User: The target is an acylphosphatase from an unclassified Candidatus Omnitrophota bacterium, and the binder is a nanobody.
Target sequence: MAKKCVQINYFGRVQGVGFRYRTESIAQNYSLKGWVMNLPDGSVEIIAGAEEEKLKMFMLELEAHLQSYIQDKTVLWHNSCPKLKKFHIRY
Starting nanobody: QVQLVESGGGLVQAGGSLRLACIASGRTFSIGVMAWFRQAPGKEREFVAAILRIGGYTYYGESVKGRFTISRDNAKNTVYLQMNRLKPEDTAVYFCAATTDPEITVDEPEEWDFWGQGTQVTVSS

The two are predicted to dock like this:
Amino acid sequence: MAKKCVQINYFGRVQGVGFRYRTESIAQNYSLKGWVMNLPDGSVEIIAGAEEEKLKMFMLELEAHLQSYIQDKTVLWHNSCPKLKKFHIRY
Amino acid sequence: QVQLVESGGGLVQAGGSLRLACIASGRTFSIGVMAWFRQAPGKEREFVAAILRIGGYTYYGESVKGRFTISRDNAKNTVYLQMNRLKPEDTAVYFCAATTDPEITVDEPEEWDFWGQGTQVTVSS
Repeated sequence: MAKKCVQINYFGRVQGVGFRYRTESIAQNYSLKGWVMNLPDGSVEIIAGAEEEKLKMFMLELEAHLQSYIQDKTVLWHNSCPKLKKFHIRY
Repeated sequence: QVQLVESGGGLVQAGGSLRLACIASGRTFSIGVMAWFRQAPGKEREFVAAILRIGGYTYYGESVKGRFTISRDNAKNTVYLQMNRLKPEDTAVYFCAATTDPEITVDEPEEWDFWGQGTQVTVSS
């Protein structure tokens, strides 16, 4: 199965509300590789690699828990995935 | 309703630098992502770099990572591509692209809504 990479940027009241910790917990349940981090502009960025279906399910579950904080998102898919490490919070 | 115009192309020796610009006009407020692609003779268009309008996060194709830098000036509706350490393999027509879609596959040219006419970059050995 071919792995894909996705870059997700979440905008809204997404920092200081446990967003990154929730992301890490869910991502580990899906065995994703990559990271989540706060960006200086107040957004949260996720870089994740896995099979496409797992990435879609991850986003659905994450957003179900956090939708009240999210105002907008941007999702950039890439057809190939460079090697990523075990999913972690990046500071 | 969105027009993209590239500039800055030209002839340069290997190892040199060029800076491309892409000016967007029209209903630009709905554009969320802008990108550069390139096309060498006889080849398909190749993704080069992308930048989010909000947040300014960037993404690069592997062949240009570390040599090219994409940036933006939202007040001027302009995206730039700084190309350093140019190689003959970088010779191509460079196209600016844009989309209003918040979710796309960046490497696929058919996913982009708007395109410029292109600017030629020629790198001599």
Where does it sit?

Advisor: On a β-sheet, numbering each chain sequentially rather than by an antibody scheme. CDR3 pairs with the target's Val75–Trp77 strand, while CDR2 covers target Gln7, Asn9, Phe11 and Ile47. The structures are computed, so every effect on binding is a prediction, not a measurement.

User: Take the best nanobody so far as the reference. Assume Val106Thr is introduced. Is binding predicted to drop?

Advisor: Yes, sharply. Val106, in CDR3, rests against target Leu76 and His78 and makes a backbone hydrogen bond with Trp77. The mutant has no reliable pose. Threonine keeps the shape, so its hydroxyl probably suits this greasy spot poorly.

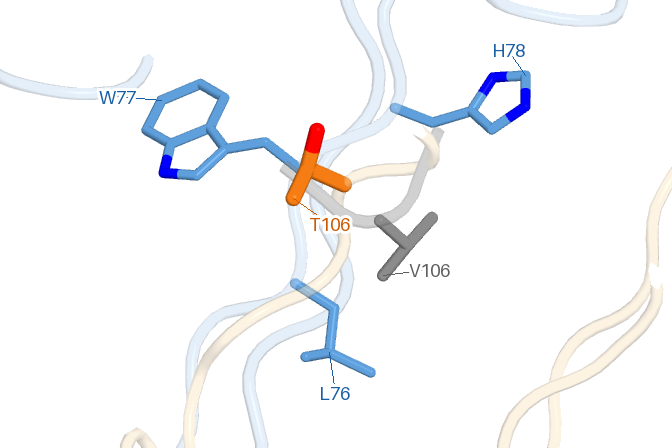
Val106Thr overlaid on the earlier pose near target Leu76, Trp77 and His78, with the old side chain gray, the new orange and target residues blue. Each close-up shows one of several predicted models, with close polar atoms joined by dashes; the discussion ignores those that don't recur across predictions.

User: What is the net effect of Tyr57Gln + Asp107Asn?

Advisor: A predicted loss. Tyr57, in CDR2, covers target Gln7 and Ile47; Asp107, in CDR3, touches target His78 and hydrogen-bonds to Asn79's backbone. A ring and a charge go together, and with no dependable pose, neither can be singled out.

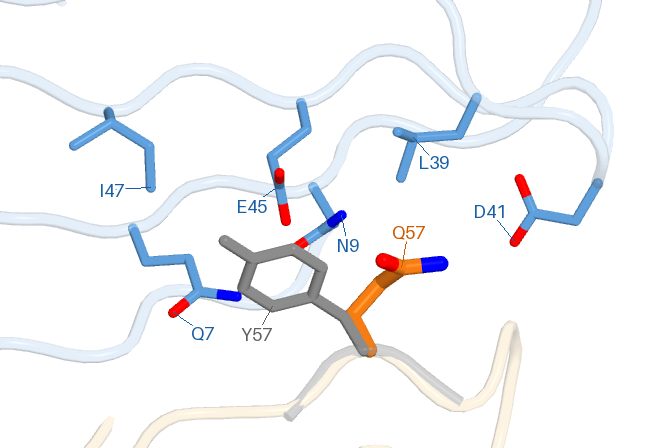
Tyr57Gln near target Gln7, Glu45 and Ile47.

User: Say whether Asp107Thr raises binding.

Advisor: It doesn't; it is predicted to lower it. The mutant's placement is uncertain, but neutral, branched threonine may be unable to reproduce aspartate's bond to the target's Asn79 backbone.

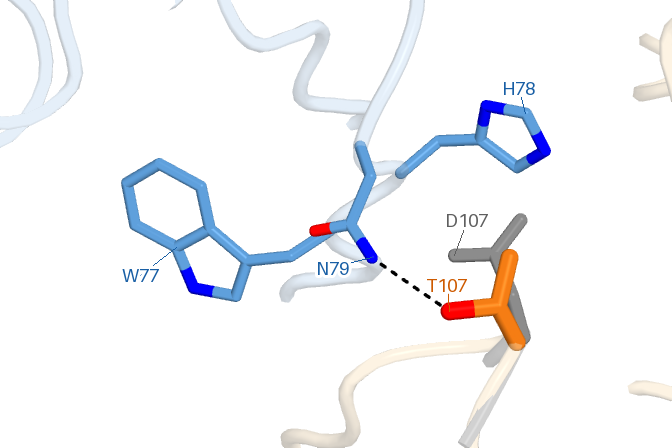
Asp107Thr near target Trp77, His78 and Asn79.

User: Is Thr105Pro an upgrade?

Advisor: No, it's a large predicted downgrade. Thr105 leans on target Trp77, between two CDR3 residues that pair with the target's backbone. No convincing pose emerges; proline plausibly distorts that strand.

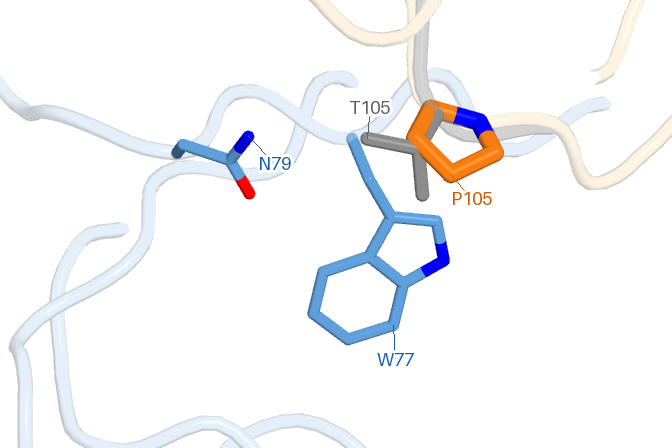
Thr105Pro near target Trp77 and Asn79.

User: Does Ile54Arg enhance binding?

Advisor: Yes, it is predicted to, and this mutant becomes the reference. Ile54, in CDR2, lies against target Phe11. Arginine keeps that contact and adds a salt bridge to target Asp72, a likely source of the gain.

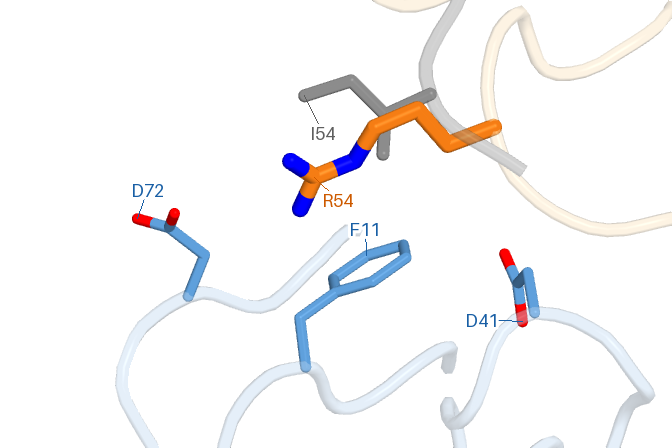
Ile54Arg near target Phe11, Asp41 and Asp72.

User: Does Gly56Thr + Pro102Thr retain less affinity than the reference?

Advisor: No, predicted affinity is about the same, so neither is kept. CDR2 position 56 only grazes target Leu39 either way. CDR3 position 102 keeps its bond to target Val75, which uses only backbone atoms.

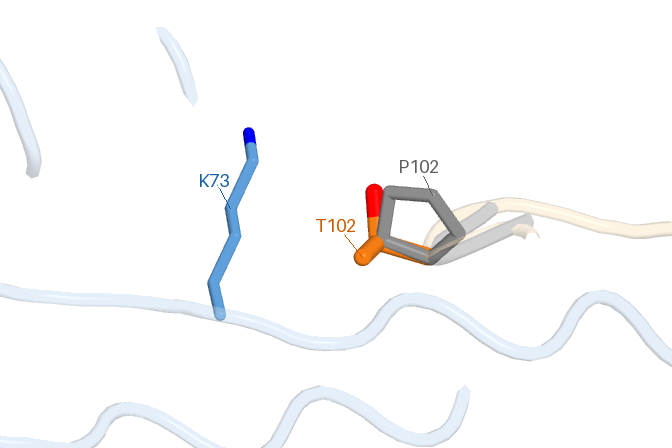
Pro102Thr near target Lys73.

User: Assume Tyr57Trp + Ile104Leu is introduced. Is binding predicted to drop?

Advisor: Yes, steeply. In this reference Tyr57 touches target Gln7 and hydrogen-bonds to His78. Tryptophan loses that bond while reaching target Trp35 and Ile47, and the binder's Leu52 leaves target Asn9 and Thr74. Leu104 preserves isoleucine's backbone bonds to target Val75 and Trp77 and its contact with Leu76. The bulkier ring may displace CDR2, though leucine could also contribute.

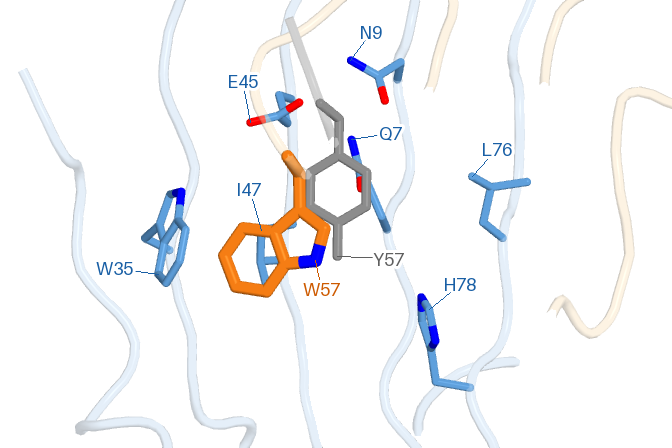
Tyr57Trp near target Gln7, Trp35, Ile47 and His78.

User: What is the net effect of Leu52His + Asp107Glu?

Advisor: A large predicted gain, and both enter the reference. Leu52 touches target Asn9, Thr74 and Leu76; histidine stays on Leu76 and hydrogen-bonds to Thr74. The longer Glu107 keeps the bond to target Asn79's backbone and adds contact with His78, which Asp107 lacks in the preceding reference.

Elsewhere, the binder's Gly56 and Tyr57 gain backbone hydrogen bonds to target Glu45 and Gln7 respectively, and Tyr57 meets target Trp35, although binder Glu108 releases Asn79. CDR2 seems better seated, but the credit cannot be divided between the substitutions.

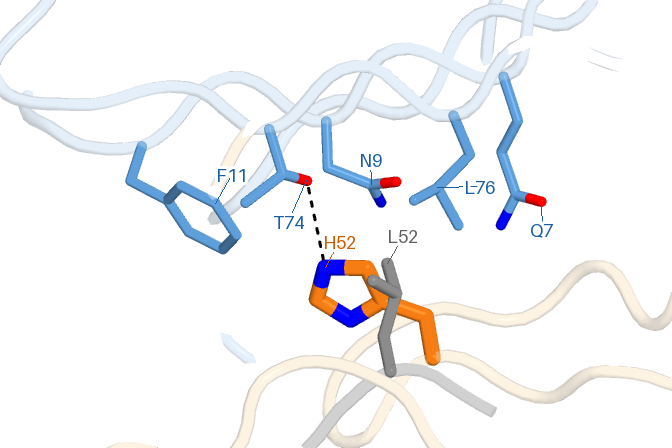
Leu52His near target Asn9, Thr74 and Leu76.

User: Say whether Val106Thr raises binding in this reference.

Advisor: It doesn't; predicted binding again falls heavily, with no trustworthy pose. The stronger surroundings apparently cannot offset a polar group beside target Leu76 and His78.

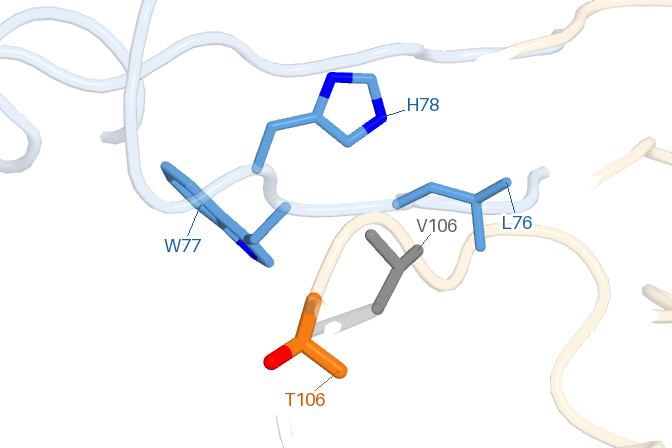
Val106Thr overlaid on the earlier pose near target Leu76, Trp77 and His78.

User: Is Pro102Thr alone an upgrade?

Advisor: No, it's predicted to be a sideways move, and the reference stands. Both residues make the same backbone bond to target Val75, so proline's ring seems dispensable.

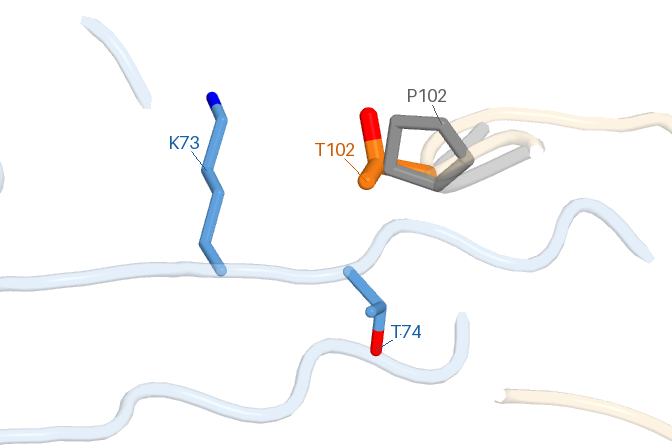
Pro102Thr near target Lys73 and Thr74.

User: Does Tyr57Leu + Pro102Lys enhance binding?

Advisor: No, it greatly reduces predicted binding. Tyr57 now spans target Gln7, Trp35, Ile47 and His78, with backbone hydrogen bonds to Gln7 and Glu45. Leucine merely touches Gln7 and Glu45, and binder Gly56 loses its bond too. Lys102 keeps the Val75 pairing and adds a salt bridge to target Asp72, without rescuing the mutant.

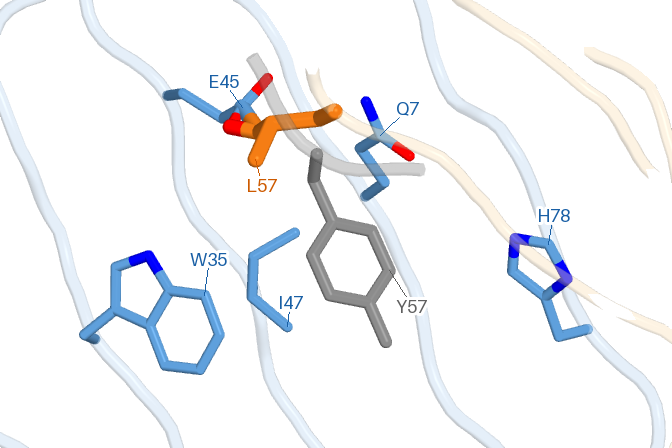
Tyr57Leu near target Gln7, Trp35, Glu45, Ile47 and His78.

User: Does Thr105Leu + Glu107Tyr retain less affinity than the reference?

Advisor: Yes, far less is predicted. Leu105 still meets target Trp77. Tyr107 touches target His78 and Asn79 but lacks glutamate's hydrogen bond. The binder's Tyr57 also leaves target Gln7 and His78, while its Tyr59 picks up Gln7. Losing the carboxylate is a plausible cause, but is not isolated.

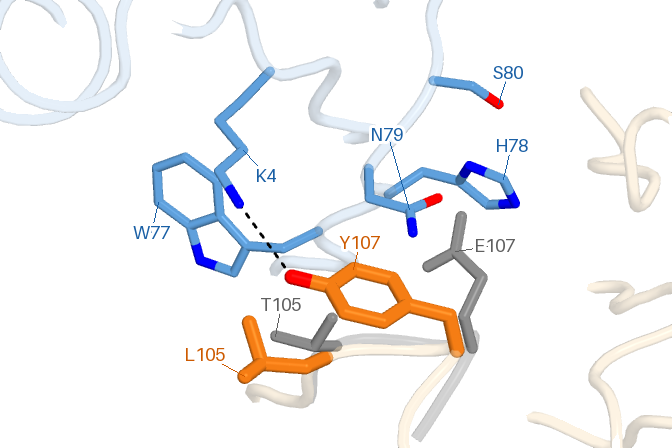
Thr105Leu + Glu107Tyr near target Trp77, His78 and Asn79.

User: Assume Tyr57Leu + Pro102Ile is introduced. Is binding predicted to drop?

Advisor: Yes, markedly. Ile102 holds the backbone bond to target Val75, while Leu57 again gives up target Trp35, Ile47 and His78, and the hydrogen bonds from binder positions 56 and 57 vanish. The same damage with two different partners casts suspicion on Tyr57Leu.

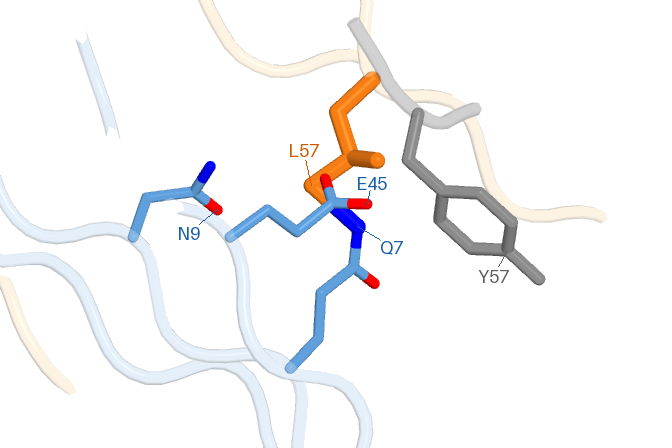
Tyr57Leu near target Gln7, Asn9 and Glu45, with the old binder overlaid on the new pose.

User: What is the net effect of Gly32Val + Pro102Thr?

Advisor: A predicted gain, so both join the reference. Gly32, in CDR1, has no lasting contact, whereas valine reaches target Thr74. Thr102 now touches Thr74 too and keeps its Val75 bond. Since Pro102Thr alone is neutral, the gain probably comes from valine filling a gap, by itself or together with threonine.

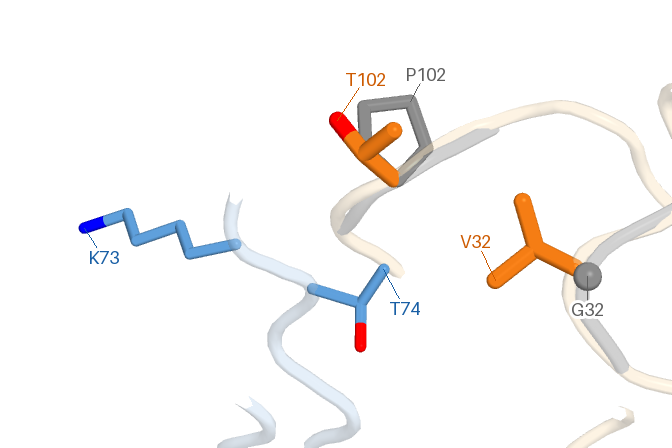
Gly32Val + Pro102Thr near target Lys73 and Thr74.

User: Say whether Val106Ile raises binding.

Advisor: It doesn't; it is expected to lower it. Isoleucine keeps valine's contacts with target Leu76, Trp77 and His78, but the binder's Tyr57 loses its Gln7 bond and His78 contact. The extra carbon may crowd a snug site.

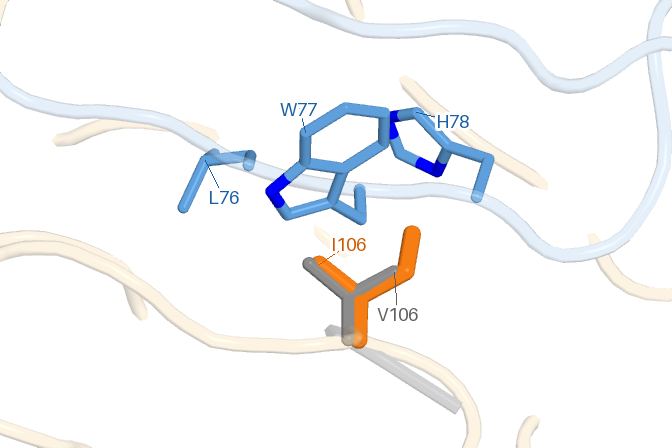
Val106Ile near target Leu76, Trp77 and His78.

User: Is Tyr57Val an upgrade?

Advisor: No, it's a major predicted downgrade. Valine trades all of tyrosine's contacts for one with target Asn9. Binder Gly56 and Tyr59 lose their bonds to target Glu45 and Ser80. New contacts from binder His52 to Thr74 and Glu108 to Asn79 do not compensate, suggesting that tyrosine's ring positions the whole loop.

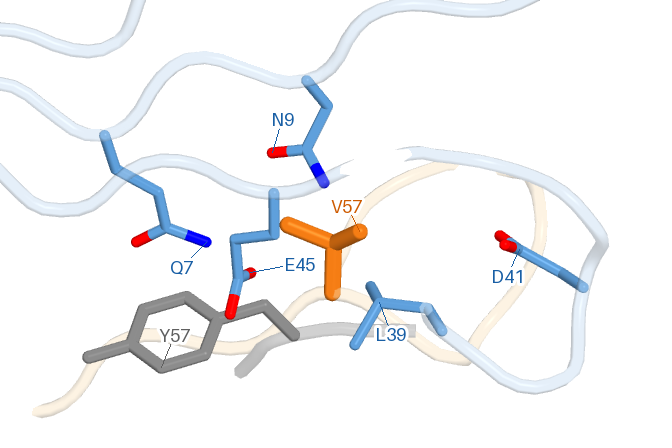
Tyr57Val near target Gln7, Asn9 and Glu45, with the old binder overlaid on the new pose.

User: Which design is best overall?

Advisor: The one carrying Gly32Val + Leu52His + Ile54Arg + Pro102Thr + Asp107Glu. It is predicted to bind far better than the starting nanobody, with a confidently modelled interface.
Its sequence: QVQLVESGGGLVQAGGSLRLACIASGRTFSIVVMAWFRQAPGKEREFVAAIHRRGGYTYYGESVKGRFTISRDNAKNTVYLQMNRLKPEDTAVYFCAATTDTEITVEEPEEWDFWGQGTQVTVSS

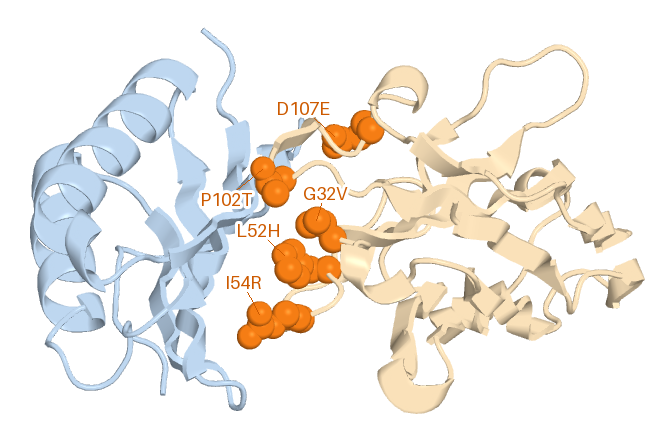
The final complex, with the target pale blue, the binder pale orange and the changed side chains as orange spheres.

User: What does this target want from a binder?

Advisor: The predictions favor a CDR3 strand whose positions 102, 104 and 106 pair with the backbone of target Val75 and Trp77. Valine suits 106, between the polar threonine and the larger isoleucine. Position 102 accepts proline or threonine, and 107 seems to prefer an acid that reaches target Asn79's backbone.

In CDR2, they favor tyrosine at 57, spanning target Gln7, Trp35, Ile47 and His78, and arginine at 54, lying on target Phe11 beside an acid: Asp72 at first, Asp41 in the final model. Around target Thr74, hydrogen-bonding His52 and small, hydrophobic Val32 look useful, though each arrives with another substitution.

They argue against proline at 105, against dropping the acid at 107, and against replacing Tyr57 or Val106, since every mutant that does so is predicted to bind less well.